The target is a DUF302 domain-containing protein from Bacillota.

Target sequence: MANGPFIPYKMVSWLTTVREDIPTGLSYEALVTAFERKMGHWDRDAETALVKEHASWDKVQQAFDQMAGSHGLMIFSKIDQGRLVSLHNGIKKCVLYIVGNGVVAEPILTIDIRASLFVPFRVCLYDNGNPAGAIISYERPSSFLATLNQSALYPYGSLLDHRMNGVVQCILRKCQNQTL

Starting binder: MKKYKQLKSLKEIEYMSAEELIEIAKELNEAGDFKLYKKVLDGVKEYYKDEHIIAVLQMFYDDDKKEYKEEQ

The predicted pose of the binder on its target:
């Protein structure tokens, strides 16, 4: 079974996705802390061991369940963009995360390997002085997966949207908990 | 009107779209009715049999049941 279409020539596609920019009412530093508390952290050594031993998929699922945060997501990479660029022309508060879950990625990539461009997906946290607090910014997984025109991807896009929204809503409820 | 309350029989699942099933799952999780959710999931496994929707609905169940318990 092919994992998506064969591409015999250069193909150019124009994509429309949905981006959310969500004010949190938090300082940048508090948002970074809250976000990282809700996310798991990818363990490269654990993954490498699973690959080297040709682990069963059940064992992979168990390992990734242990890595995952409270909403089934983990951070694969964190790029603190702000620390470098703040050396020039003032402080910039922004960080880029690459997040996801390899167990969810497997069926996505089995359906269409071109999804490797999109999963794990990007989340940015930033603060540019917005009175409503620091911002969570991300593209909805359902929207970028839909660009591949594979109807079988729809449930997985919905799942990732749900998990990411779960993280966001927990952060927003923590901010508003004492006023509601 | 809540979509899951329109179900008269779990056999109706066979004719539902993935979008409708995910909407039902979200509504049941909001209501905290995980007993009915489990019945719907079992119905999907029996009548619908799409491996991807089954896998995703199982993940919704596991995730949201865990979160619901932690919030109580």

Every structure and binding outcome here is a computed prediction, with nothing measured.

## Trial 1

How do Y48E and K65L rate as modifications to the starting binder?

Highly beneficial, the prediction says, and this variant becomes the reference. Neither binder position, 48 in a loop or 65 in helix 4, steadily contacts the target before or after. Elsewhere, binder Ile53 and Asp64 lose packing against target Pro155 and His162, respectively. The contacts do not explain the gain.

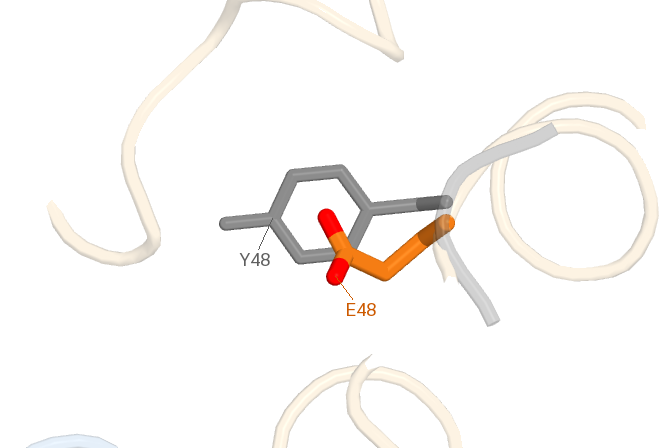
Y48E, with no target residue near enough to draw; close-ups show old side chains gray, new ones orange and target residues blue. Throughout, dashed lines are the polar contacts of just the one model drawn; only those that persist from model to model count as bonds in the text.

## Trial 2

Do K26Q and E71V leave the target bound more firmly than the reference does?

No, about as firmly in the model, so the reference stays. Binder Lys26 in helix 2 only grazes target His162, as binder Glu71 in helix 4 does target Arg173. Both replacements give up these contacts, which therefore seem dispensable.

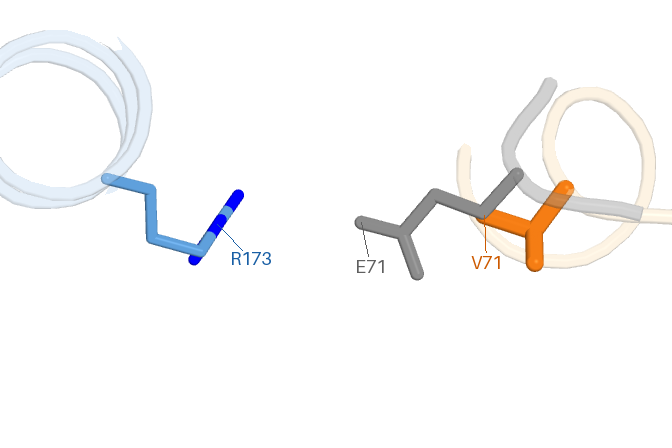
E71V beside target Arg173.

## Trial 3

How does the variant with K26R, F60I and D63E fare against the reference?

It is predicted to fare worse and is dropped. In binder helix 4, Phe60 lies against target Ser158, Leu159 and His162, whereas the smaller isoleucine misses Ser158. Binder Asp63 forms a salt bridge with target Arg163, but the longer glutamate merely brushes target Gly69 to Gly72, so keeping the charge does not guarantee the bridge. Binder Arg26 finds no lasting partner, and the pose shifts, rearranging other contacts.

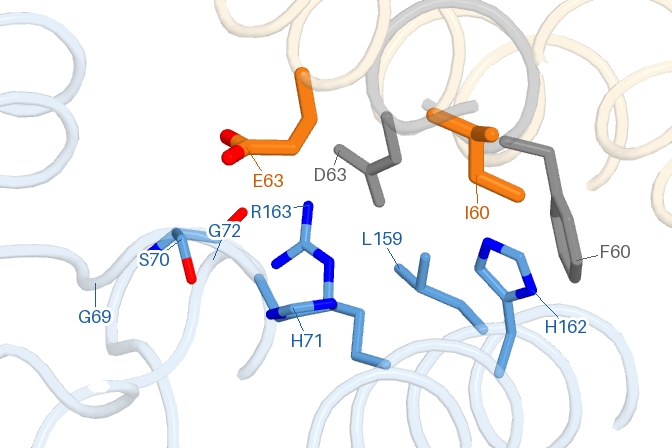
F60I and D63E with target Gly69 to Gly72, Leu159, His162 and Arg163.

## Trial 4

Is the variant with K26L and I53V better, worse or tied?

Far worse, by prediction, and it is set aside. Binder Leu26 contacts target His162 more fully than lysine does, while position 53 in helix 4 still just skims target Pro155. However, binder Ala18 leaves target Tyr154, and binder Glu67 loses its salt bridge to target Arg173. These losses may outweigh the added packing.

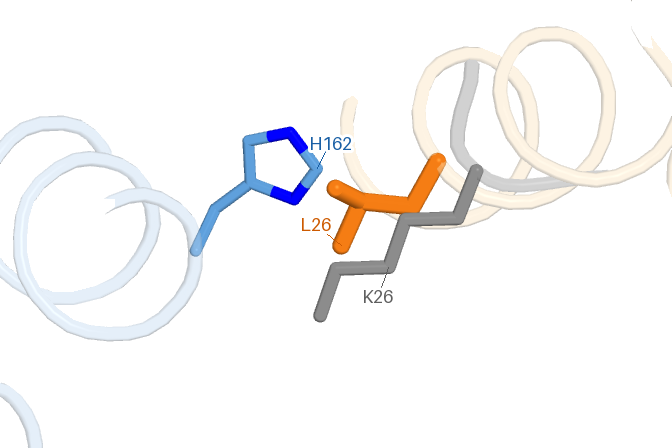
K26L beside target His162.

## Trial 5

How do H52L and M59L rate for binding?

Very harmful, the model suggests, so neither is kept. In binder helix 4, His52 nestles against target Ile111 and Tyr156 and hydrogen-bonds to the latter, while Met59 meets target Leu159. Leucine's side chain cannot make that bond, a possible cause, but the variant cannot be placed reliably on the target.

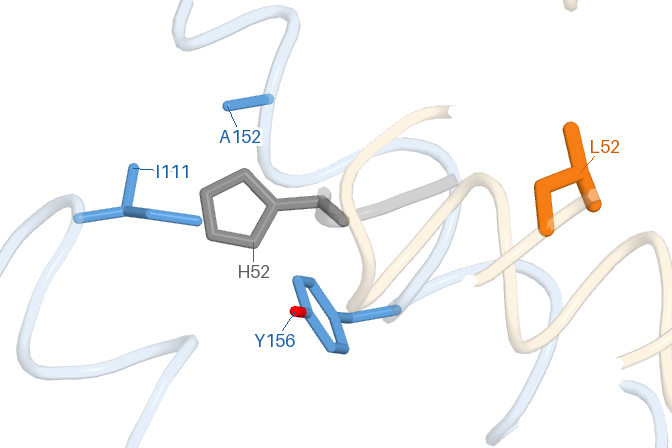
H52L laid onto the reference pose, with target Ile111, Ala152 and Tyr156.

## Trial 6

Is the target held more firmly with H52I, I53R and A55D?

No, predicted binding is much weaker, and the reference stands. Binder Ile52 contacts target Ile111, Pro155 and Tyr156 but lacks histidine's hydrogen bond. Binder Asp55 now bonds to that tyrosine, which alanine only grazes, and binder Arg53 loses the light touch on target Pro155. Placing charges beside this largely nonpolar patch may cost more than the new bond returns.

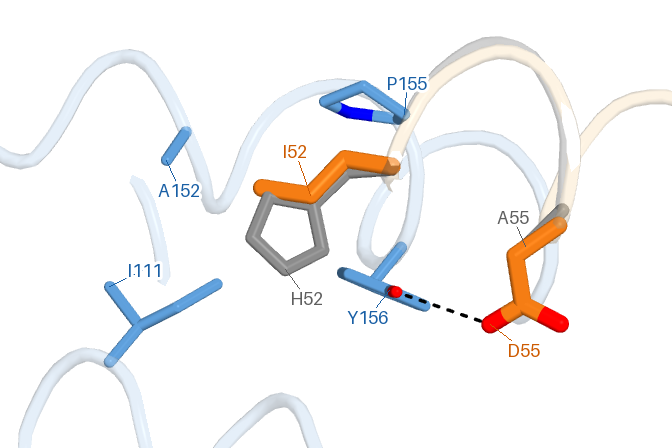
H52I and A55D with target Ile111, Ala152, Pro155 and Tyr156.

## Trial 7

How does the binder fare with E51K, I53V and Y68W?

It fares better in the prediction and becomes the reference. In binder helix 4, positions 51 and 68 have no stable target contact before or after, and Val53 skims target Pro155 as isoleucine does. The contacts leave the gain unexplained, and no single replacement can take credit. I53V also appears in trial 4, so it does not ensure improvement.

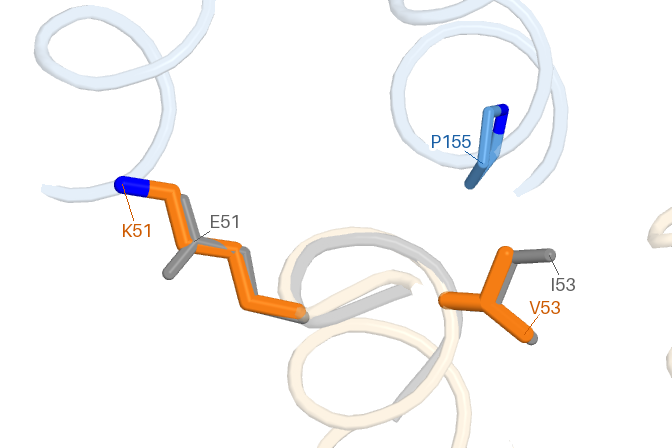
I53V and E51K with target Pro155.

## Trial 8

Which tag fits V56M, F60M and D63E together: better, worse or tie?

Worse, by a wide computed margin, and none is retained. Binder Val56 in helix 4 sits against target Pro155 and Tyr156, where a longer methionine may not fit. The binder's Phe60 packing and Asp63 salt bridge are also at stake. With no dependable pose, the cause remains uncertain.

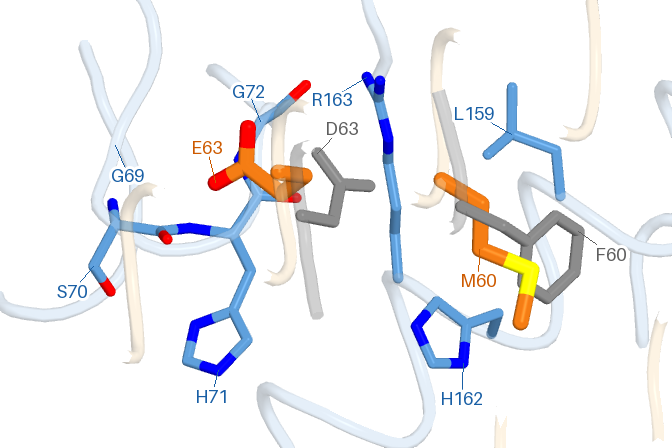
D63E and F60M with target Gly69 to Gly72, Leu159, His162 and Arg163.

## Trial 9

What rating do V53D, V56M and E67Y earn?

Very harmful to predicted binding, so the reference is unchanged. Binder Asp53 would bring charge near target Pro155, and Tyr67 in binder helix 4 cannot keep glutamate's salt bridge to target Arg173. V56M again accompanies an unresolved pose, which casts suspicion on it without isolating it.

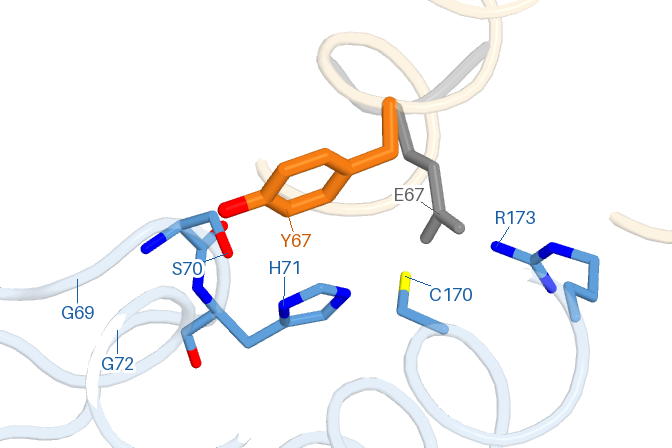
E67Y laid onto the reference pose, with target Gly69 to Gly72, Cys170 and Arg173.

## Trial 10

Do F60T, D64T and E71L give a firmer hold than the reference?

No, a far looser one is predicted, and they are discarded. Binder Thr60 scarcely reaches target Leu159 and His162. Along the same helix, Thr64 loses aspartate's hydrogen bond to target His162, and Leu71 loses a faint contact with target Arg173. Weakening both contacts to the histidine plausibly contributes.

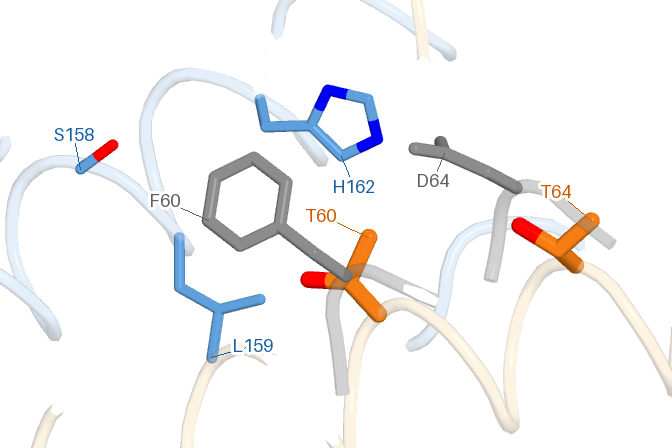
F60T and D64T with target Ser158, Leu159 and His162.

## Trial 11

How does the variant with M59F, F60Q and E67S compare with the reference?

It fares much worse in the model and is not kept. Binder Phe59 retains target Leu159 and adds Val103 and Val104. Yet binder Gln60 keeps only target His162, and binder Ser67 trades the bridge to target Arg173 for glancing contacts with target Ser70 and His71. The extra nonpolar contact apparently cannot compensate.

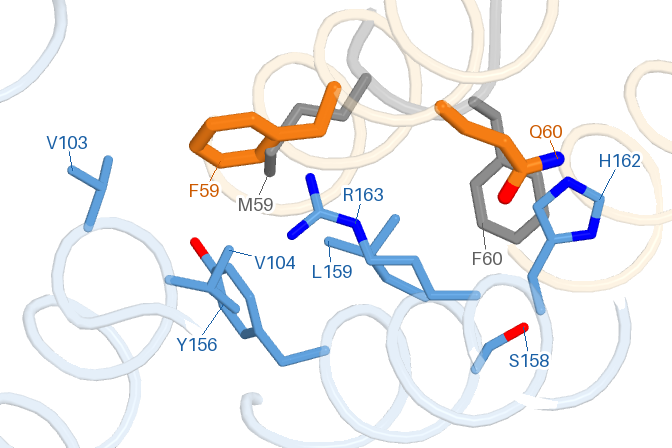
M59F and F60Q with target Val103, Val104, Ser158, Leu159 and His162.

## Trial 12

Better, worse or tie: where do F60W, D63Y and D64T land?

Far worse, as computed, so the reference remains. Binder Trp60 keeps phenylalanine's partners and hydrogen-bonds to target His162, while binder Thr64 forfeits aspartate's bond to it. Binder Tyr63 bonds to target Asp65 and leans on target Ala68, Gly72 and Arg163, but the salt bridge is gone. Binder Ala18 and Ile22 also lose target Tyr154 and Ser158, respectively. The new contacts seem worth less than those lost.

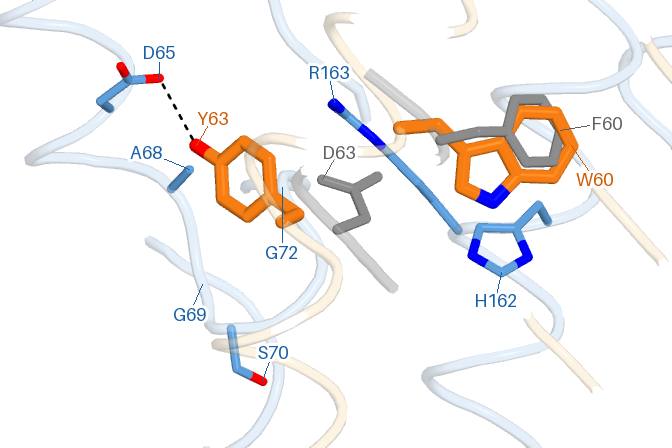
D63Y and F60W with target Asp65, Ala68, Gly72, His162 and Arg163.

## Trial 13

How should I22K, V56I and F60L be rated?

Strongly harmful, the prediction indicates, and none carries forward. Ile22 in binder helix 2 rests on target Tyr154 and Ser158, where lysine would introduce charge. The other replacements enlarge binder position 56 and remove the ring at 60. Any could disturb the fit, but no trustworthy pose emerges to show which.

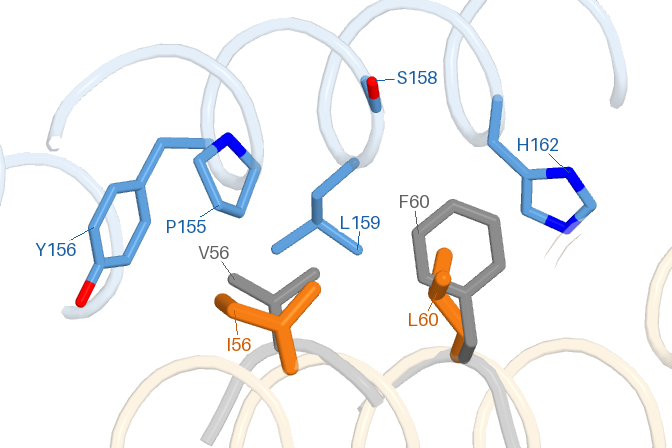
V56I and F60L with target Pro155, Tyr156, Ser158, Leu159 and His162.

## Trial 14

Is the target bound more tightly with E19I, F60N and E67N?

No, much less tightly in the model, and the reference holds. Ile19 in binder helix 2 preserves glutamate's packing against target Tyr154. Binder Asn60, however, hardly meets target Leu159 and His162, and binder Asn67 brushes target Ser70 and His71 instead of bridging to Arg173. As in trial 11, losing ring and bridge together is the likely cost.

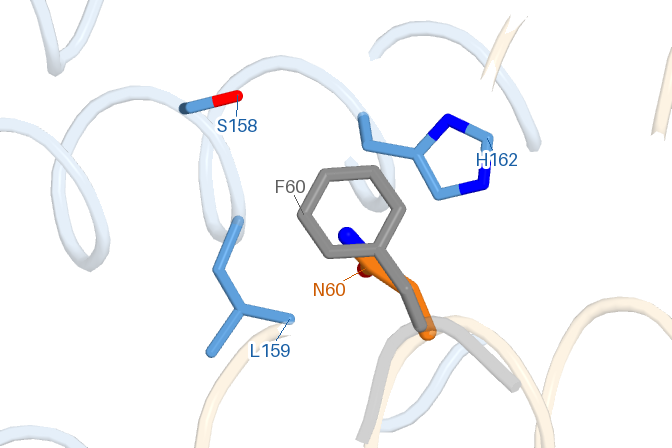
F60N with target Ser158, Leu159 and His162.

## Trial 15

How does a binder carrying L57I, F60M and E71N fare?

About equally, by prediction, so the reference is kept. Binder position 57 in helix 4 has no steady partner either way, and Asn71 gives up a marginal contact with target Arg173. Binder Met60 retains only target His162, but binder Val56 picks up target Leu159, perhaps compensating. This suggests that F60M alone does not account for trial 8.

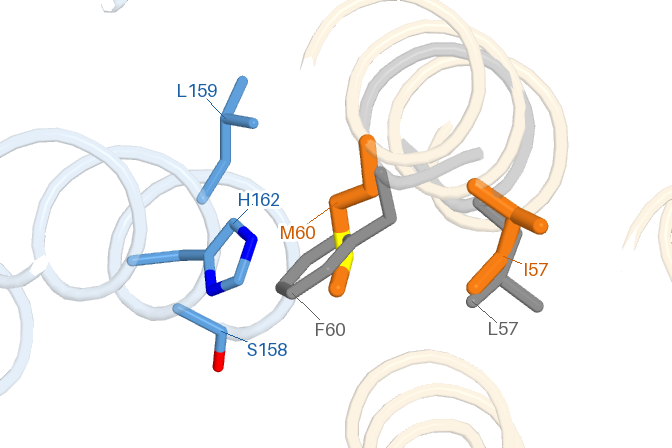
F60M and L57I with target Ser158, Leu159 and His162.

## The resulting design

The best design comes from trial 7 and carries Y48E, E51K, I53V, K65L and Y68W. It is predicted to bind far better than the start, with a confidently modelled interface.

Final binder: MKKYKQLKSLKEIEYMSAEELIEIAKELNEAGDFKLYKKVLDGVKEYEKDKHVIAVLQMFYDDDLKEWKEEQ

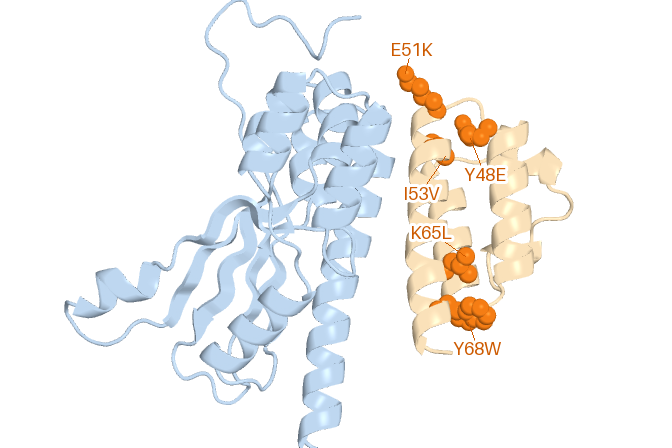
The final complex, with the target pale blue, the binder pale orange and side chains that differ from the start as orange spheres.

The predictions favor preserving the contact face of binder helix 4: histidine at 52 to hydrogen-bond with target Tyr156, compact valine at 56 against target Pro155 and Tyr156, and methionine at 59 on target Leu159. Binder position 60 suits phenylalanine across target Ser158, Leu159 and His162, though methionine is tolerated in one combination. Acidic binder residues Asp63, Asp64 and Glu67 pair with target Arg163, His162 and Arg173, respectively, while binder Ala18, Glu19 and Ile22 in helix 2 cover target Tyr154.

The predictions disfavor variants with smaller polar residues at binder position 60, larger ones at 56, aliphatic ones at 52 or broken salt bridges, although each such replacement comes with others. The predicted gains come from positions with little or no target contact, with the main contacting side chains left in place.